Designing a minibinder for a Dysgonomonas PepSY-like protein

The target is a putative beta-lactamase-inhibitor-like PepSY-like domain-containing protein from Dysgonomonas, possibly just one domain of it.

Target sequence: MKKLHILSILLITFLTLSIPAEARHRYKQISISELPSEGKSFLKNHFKKNKVYHIKRDKHGYDIQLDNNIKVELDYYAHWKQIKTKEYGSLPQSIQKLLPKKTNSYIRQNFKDWRITEIKRKDYGYKVELDNGRRDAELKFNHNGDILKVDY

Starting binder sequence: MEEYQARYPRLHRLYQALLARLENGDYGSPAEARRLNRAASRAWRQMQRLGPIMYDLEQAEAAEEAAEQ

Predicted complex (target, then binder):
């Protein structure tokens, strides 16, 4: 019995070590024309004047890199999951409006003049990242936009 | 494939309806609001689980078709 299990483990280990790195990532680059229509509309509605540097597709959806250092992640059906920026400046106003009205009101009242640098859908609701040039903050909201957690 | 294809549109409609009820305050109590939030969480998780399944099925089907040609 132990000999058979050891042989099975060795065979499985050998096979996994032989898999090329490309197969392990399991993504491909695609063109804008290959996006679902909802994904094309998302880019047209929010990033009309931006160029797309590349789009990567994998089993989790679409990862879109724009020419303004904004990254857009869409799910398999091209519904937005995450938008973030690494540059100075906030995410566009039209992107901020993807958040519930309550969420935007909370941020306006409690984090006035902070930049919104990331929004992400989560199973509990929304995660929002902010900074003011000196400090970062992470906020968690439920699906209707009520604050769950503030983490400085 | 057909069973999974039908699941996502139903989940998406449910998820959007739950979000709309929450946004409009269409509930009679804080307990109901919490239940709607949990239901939205479940719907979102199931939608995100279905995507990878559908992708893997598409890749397997495409590979089988390529091998037959």

All structures and effects described here come from computational prediction, not from measurement.

1. What do the binder substitutions L22A and E23D do to the starting design, the first baseline? Both lie in helix 1, where Leu22 rests against the target's Asn144 and Glu23 grazes its Pro100 and Lys101. Result: The pair is predicted to be tolerated, and the baseline stays. Ala22 still reaches Asn144, while Asp23 lies against Lys101 and hydrogen bonds to its backbone. The new bond brings no net gain, though it could be offsetting a cost of the smaller residue at 22.

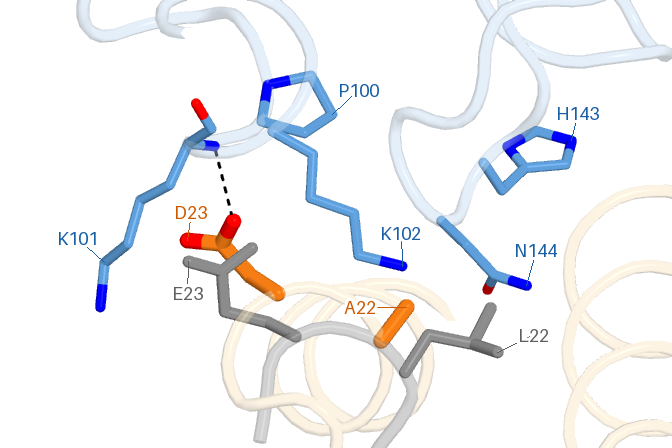
E23D and L22A near target Pro100, Lys101, Lys102, His143 and Asn144, with old side chains gray, new ones orange and target residues blue. Here and below, any dashes link polar atoms that lie close in one sampled model; the discussion ignores those that don't recur across predictions.

2. How does the binder respond to H12I with A40P? His12 in helix 1 sits against the target's His79, and Ala40 in helix 2 against its His143. Result: This candidate is computed to be strongly unfavorable and is dropped. Both new residues keep those partners, so the contacts do not explain the loss. Proline lacks the amide hydrogen needed for helical hydrogen bonding and may distort helix 2, but losing the histidine ring could also matter.

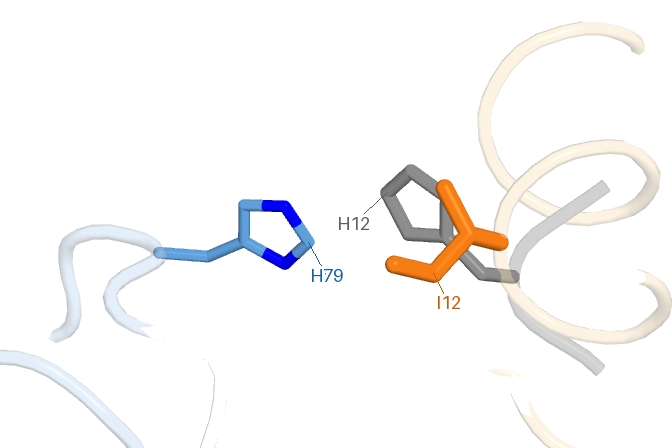
H12I beside target His79.

3. What happens with Y8M and Y55H? The binder's Tyr8, in helix 1, hydrogen bonds to target Asp75 and His79 and contacts Tyr77 and His79. Its Tyr55, in helix 2, covers target Arg57, Asp58, Lys59 and Tyr76. Result: The computed effect is neutral, leaving the baseline in place. Met8 retains only Tyr77, His55 keeps every partner but Arg57, and the binder's Glu58 loses its salt bridge to Arg57. These particular contacts appear dispensable here.

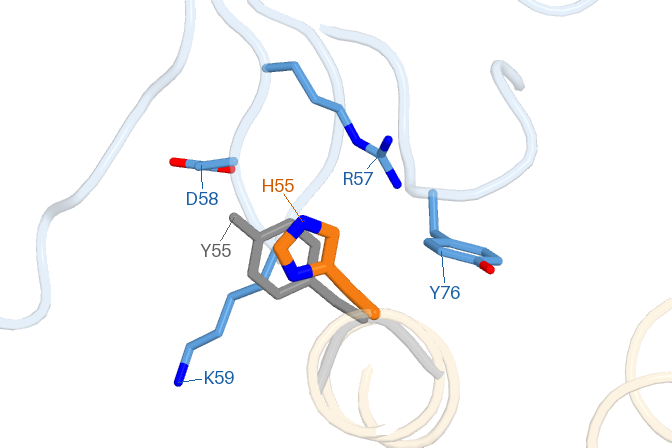
Y55H with target Arg57, Asp58, Lys59 and Tyr76, the old binder laid onto the new pose.

4. What follows from N37D and P52S, both in helix 2? Asn37 touches the target's Asn142 and hydrogen bonds to Asn144 and the His143 backbone, while Pro52 leans on target Lys59. Result: The pair is predicted to be advantageous, and both substitutions enter the baseline. Asp37 gives up the Asn144 bond but adds two to His143, through its side chain and its backbone. The binder's Tyr27 now bonds to Asn144, and its Glu23 to the target's Lys101 backbone. Ser52 hardly meets Lys59. A carboxylate may suit His143, and removing a proline may steady the helix, but the two effects cannot be separated.

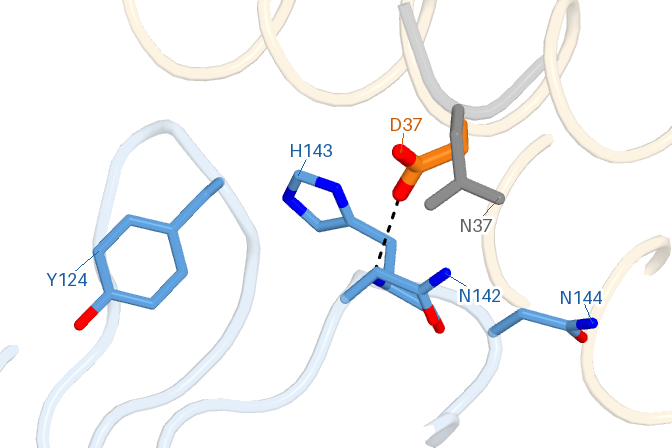
N37D among target Tyr124, Asn142, His143 and Asn144.

5. What is the effect of D37A with Q48E? In helix 2, Asp37 contacts the target's Asn142 and makes several hydrogen bonds to His143, and Gln48 bonds to target Asp75. Result: The prediction is severely damaging, so neither is kept. Ala37 only brushes His143. Glu48 trades Asp75 for a salt bridge with target Lys81, which loses contact with the binder's Trp44. Removing the bonds at 37 is a likely cause, though placing an acid near Asp75 may add to it.

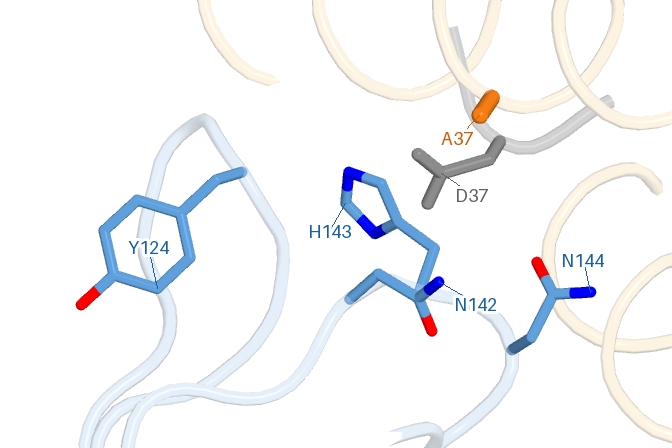
D37A with target Tyr124, Asn142, His143 and Asn144.

6. How do L19T and E23Y fare in helix 1? Leu19 lies against the target's His143, and Glu23 contacts its Lys101 and bonds to that residue's backbone. Result: Together they are computed to be unfavorable and are set aside. Thr19 scarcely reaches His143, and Tyr23 rests on Pro100 and Lys101 without the hydrogen bond. Less nonpolar cover for the histidine, or the loss of an acid beside the lysine, could be responsible.

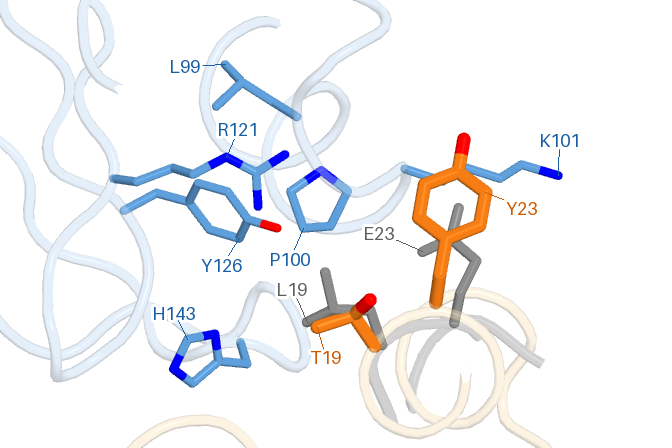
E23Y and L19T with target Leu99, Pro100, Lys101, Arg121, Tyr126 and His143.

7. What if E23Y is paired with Y8L? The binder's Glu23 engages target Lys101, while its Tyr8 touches target Tyr77 and His79 and hydrogen bonds to the latter. Result: This combination is predicted to be damaging, and the baseline holds. Tyr23 contacts and bonds to Lys101, while Leu8 leaves His79 to sit on Tyr76 and Tyr77. The binder's Gln48 also loses its bond to target Asp75. Both candidates with Tyr23 fall behind, casting suspicion on it, although it never appears alone.

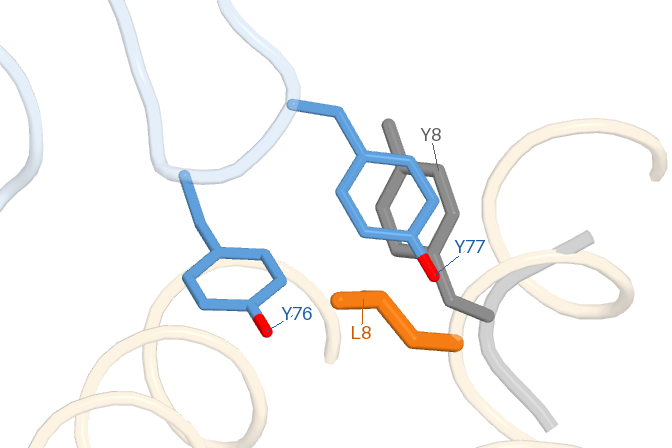
Y8L beside target Tyr76 and Tyr77, the old binder laid onto the new pose.

8. What comes of L22M and R45K? Leu22 in helix 1 touches the target's His143 and Asn144, and Arg45 in helix 2 touches its Asp123. Result: Both are predicted to be tolerated, with no gain over the baseline, which stays. Met22 and Lys45 keep the same partners, probably because one remains nonpolar and the other long and positively charged.

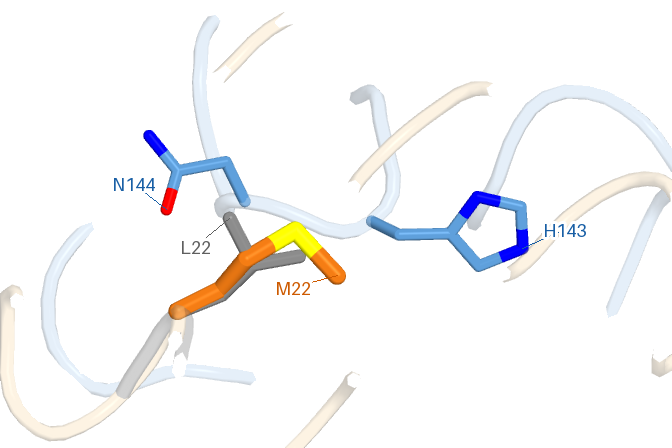
L22M beside target His143 and Asn144, the old binder laid onto the new pose.

9. How does helix 2 take R45S and M47H? Arg45 lies along the target's Asp123, and Met47 makes only glancing contact with its Asp75 and His79. Result: The computed outcome is essentially unchanged, as is the baseline. Ser45 hardly reaches Asp123, and His47 only skims Asp75. With lysine and serine both accepted at 45, a positive charge there seems to contribute little.

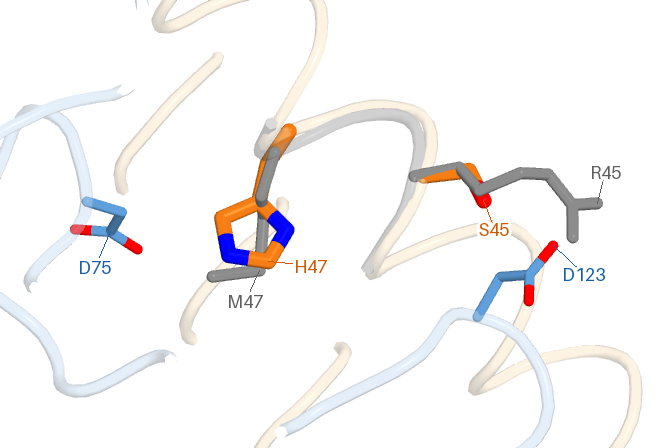
R45S and M47H with target Asp75 and Asp123, the old binder laid onto the new pose.

10. What do L19I and A33E bring? Leu19 in helix 1 contacts the target's His143, while Ala33 in helix 2 just grazes its Asn144. Result: The candidate is computed to be unfavorable and is not carried forward. Ile19 keeps His143. Glu33 hydrogen bonds to Asn144 but comes close to target Asp146, and the binder's Glu23 loses hold of target Lys101. Repulsion between Glu33 and Asp146 may outweigh the new bond.

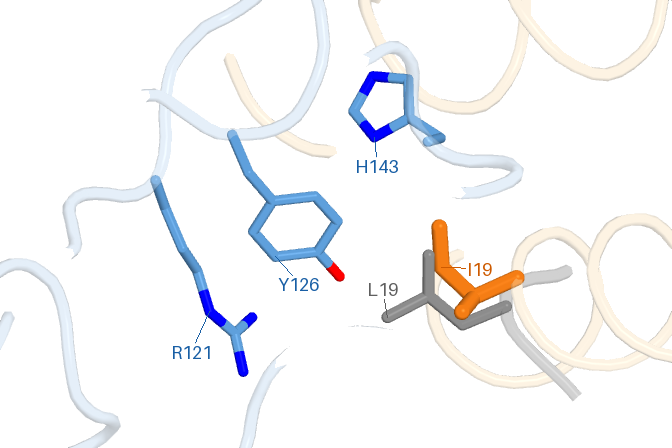
L19I with target Arg121, Tyr126 and His143.

11. Where do Y27Q and S52T lead? Tyr27, in the loop between the binder's helices, hydrogen bonds to target Asn144, and Ser52 in helix 2 lightly touches target Lys59. Result: They are predicted to be damaging and are left out. Gln27 loses the bond. Thr52 sits more closely against Lys59, but the binder's Asp56 loses its salt bridge to that lysine. Glutamine may be too short to replace tyrosine, and β-branched threonine may suit the helix poorly.

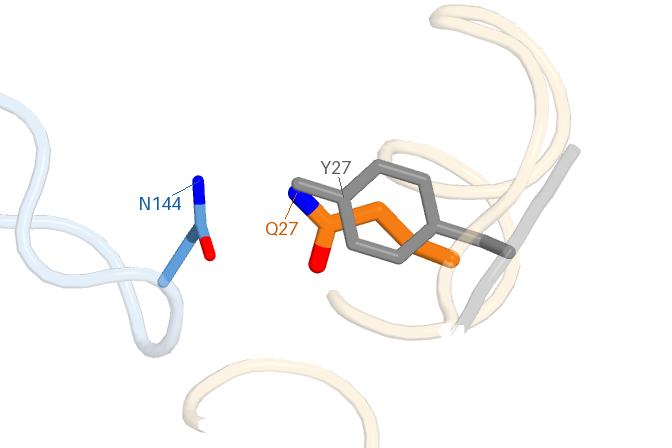
Y27Q near target Asn144, the old binder laid onto the new pose.

12. What happens when L22T accompanies G51L? Leu22 in helix 1 contacts the target's His143 and Asn144, and Gly51 in helix 2 lies just within reach of its Lys59, Tyr76 and Tyr77. Result: The computed effect is strongly unfavorable, so the baseline remains. Thr22 keeps only Asn144, while Leu51 presses against Asp75, Tyr76 and Tyr77. The binder's Tyr27, Asp37 and Trp44 each lose an interaction. Since position 22 has accepted alanine and methionine, crowding by Leu51 is the likelier cause, though threonine may contribute.

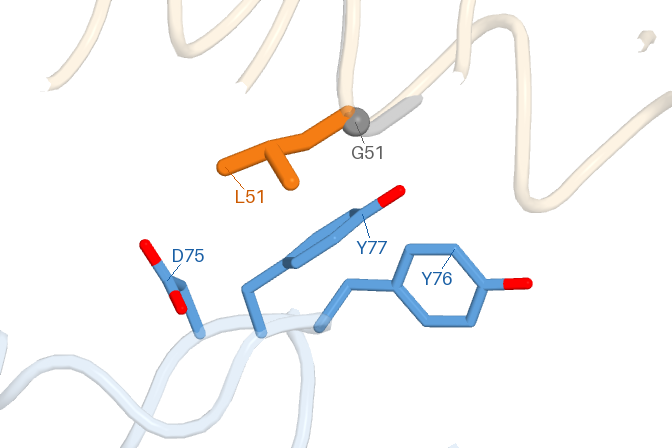
G51L with target Asp75, Tyr76 and Tyr77, the old binder laid onto the new pose.

13. What is the outcome of E23S with Y55K? Glu23 in helix 1 bonds to the target's Lys101 backbone, and Tyr55 in helix 2 spans its Arg57, Asp58, Lys59 and Tyr76. Result: A heavily damaging effect is predicted, and both are discarded. Ser23 has no stable partner. Lys55 still touches Lys59 and Tyr76 but brings a positive charge close to Arg57, and the salt bridge from binder Asp56 to Lys59 disappears. Histidine is tolerated at 55, so repulsion is a plausible cause, alongside the contact lost at 23.

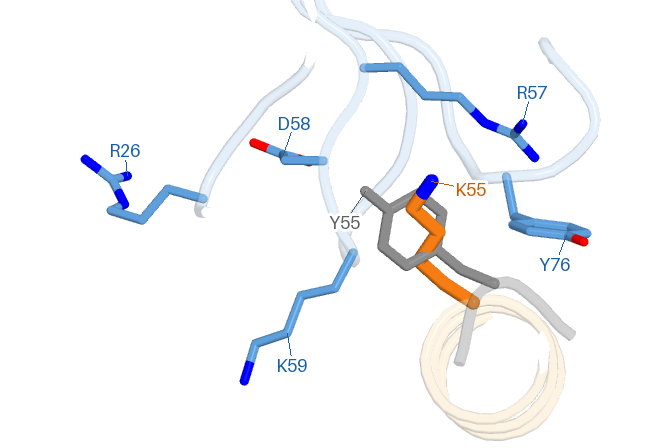
Y55K with target Arg26, Arg57, Asp58, Lys59 and Tyr76.

14. How do P9H and E23D affect helix 1? Pro9 has no consistent contact with the target, while Glu23 touches target Lys101 and bonds to its backbone. Result: This pair is computed to be favorable and joins the baseline. His9 settles against target Tyr77, Asp23 preserves both Lys101 interactions, and the binder's Tyr8 regains its bond to target Asp75. The new ring contact or the removal of a helical proline may explain the gain, since E23D brings none in candidate 1. That comparison involves other differences, however, so the credit is uncertain.

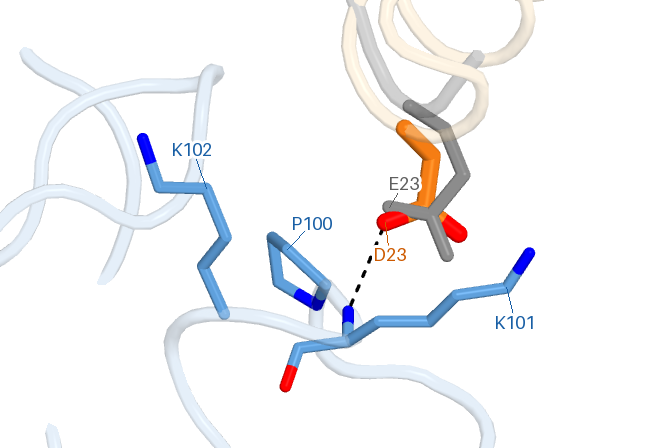
E23D beside target Pro100, Lys101 and Lys102.

15. What do L19I and M54L do together? Leu19 in helix 1 meets the target's His143, and Met54 in helix 2 rests on its Tyr76 and Tyr77. Result: They are predicted to be tolerated without displacing the baseline. Both new nonpolar side chains keep those partners, although the binder's Glu58 no longer lies against Tyr76. Tolerance of Ile19 here points to A33E as the more probable liability in candidate 10.

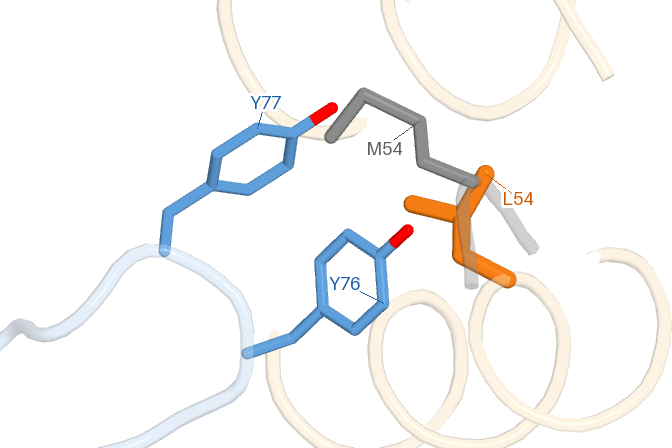
M54L against target Tyr76 and Tyr77.

16. What if M54L comes with S52E? In helix 2, Met54 contacts the target's Tyr76 and Tyr77, and Ser52 only brushes its Lys59. Result: The computed effect is neutral, and neither is adopted. Leu54 again keeps both tyrosines, and Glu52 hydrogen bonds to target His60. That bond yields no net benefit, perhaps because it is exposed to water.

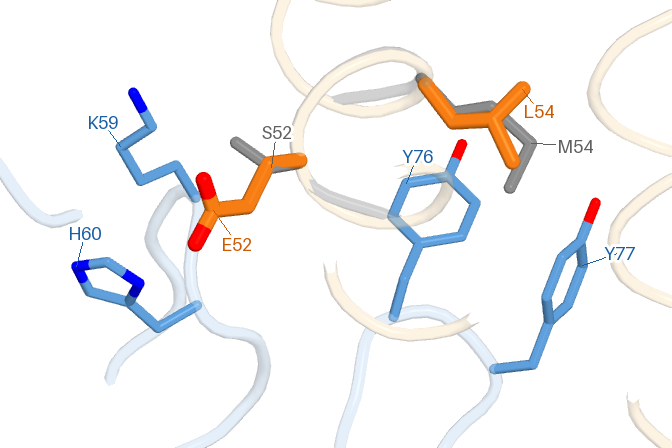
M54L and S52E with target Lys59, His60, Tyr76 and Tyr77.

The best design overall is candidate 14, carrying P9H, E23D, N37D and P52S. It is computed to be far more favorable than the start, with a confidently predicted interface.

Final binder sequence: MEEYQARYHRLHRLYQALLARLDNGDYGSPAEARRLDRAASRAWRQMQRLGSIMYDLEQAEAAEEAAEQ

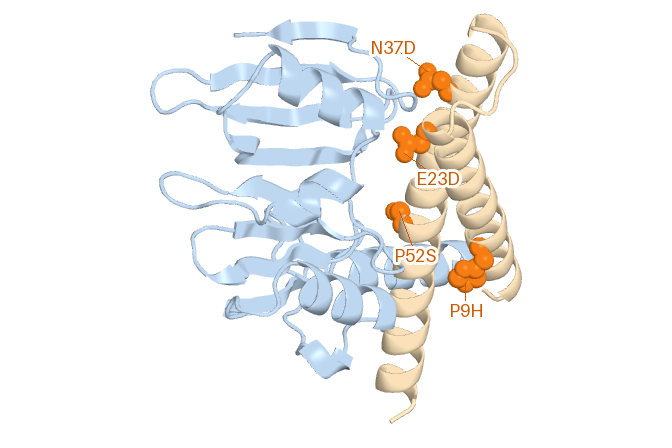
The whole final complex, with the target pale blue, the binder pale orange and side chains that differ from the start as orange spheres.

What does this target want from a binder? Because substitutions come in pairs, individual preferences remain inferences. Around the target's His143 and Asn144, the predictions favor a binder with aspartate at 37, a hydrogen-bonding tyrosine at 27, alanine at 40, and leucine or isoleucine at 19. They also favor an acid at 23, next to target Lys101.

Along the target's stretch from Asp75 to His79, the favored binder offers rings at 8, 9 and 12, although methionine is tolerated at 8. It also has glutamine at 48, glycine at 51, and methionine or leucine at 54. Tyrosine or histidine at 55 suits target Lys59 and Tyr76. The binder's Tyr15 and Trp44 both engage target Arg121, but their importance is untested. Positions 45 and 47 appear permissive.

The predictions argue against helical prolines, bulk at 51, a positive charge at 55 near target Arg57, and a negative charge at 33 near target Asp146.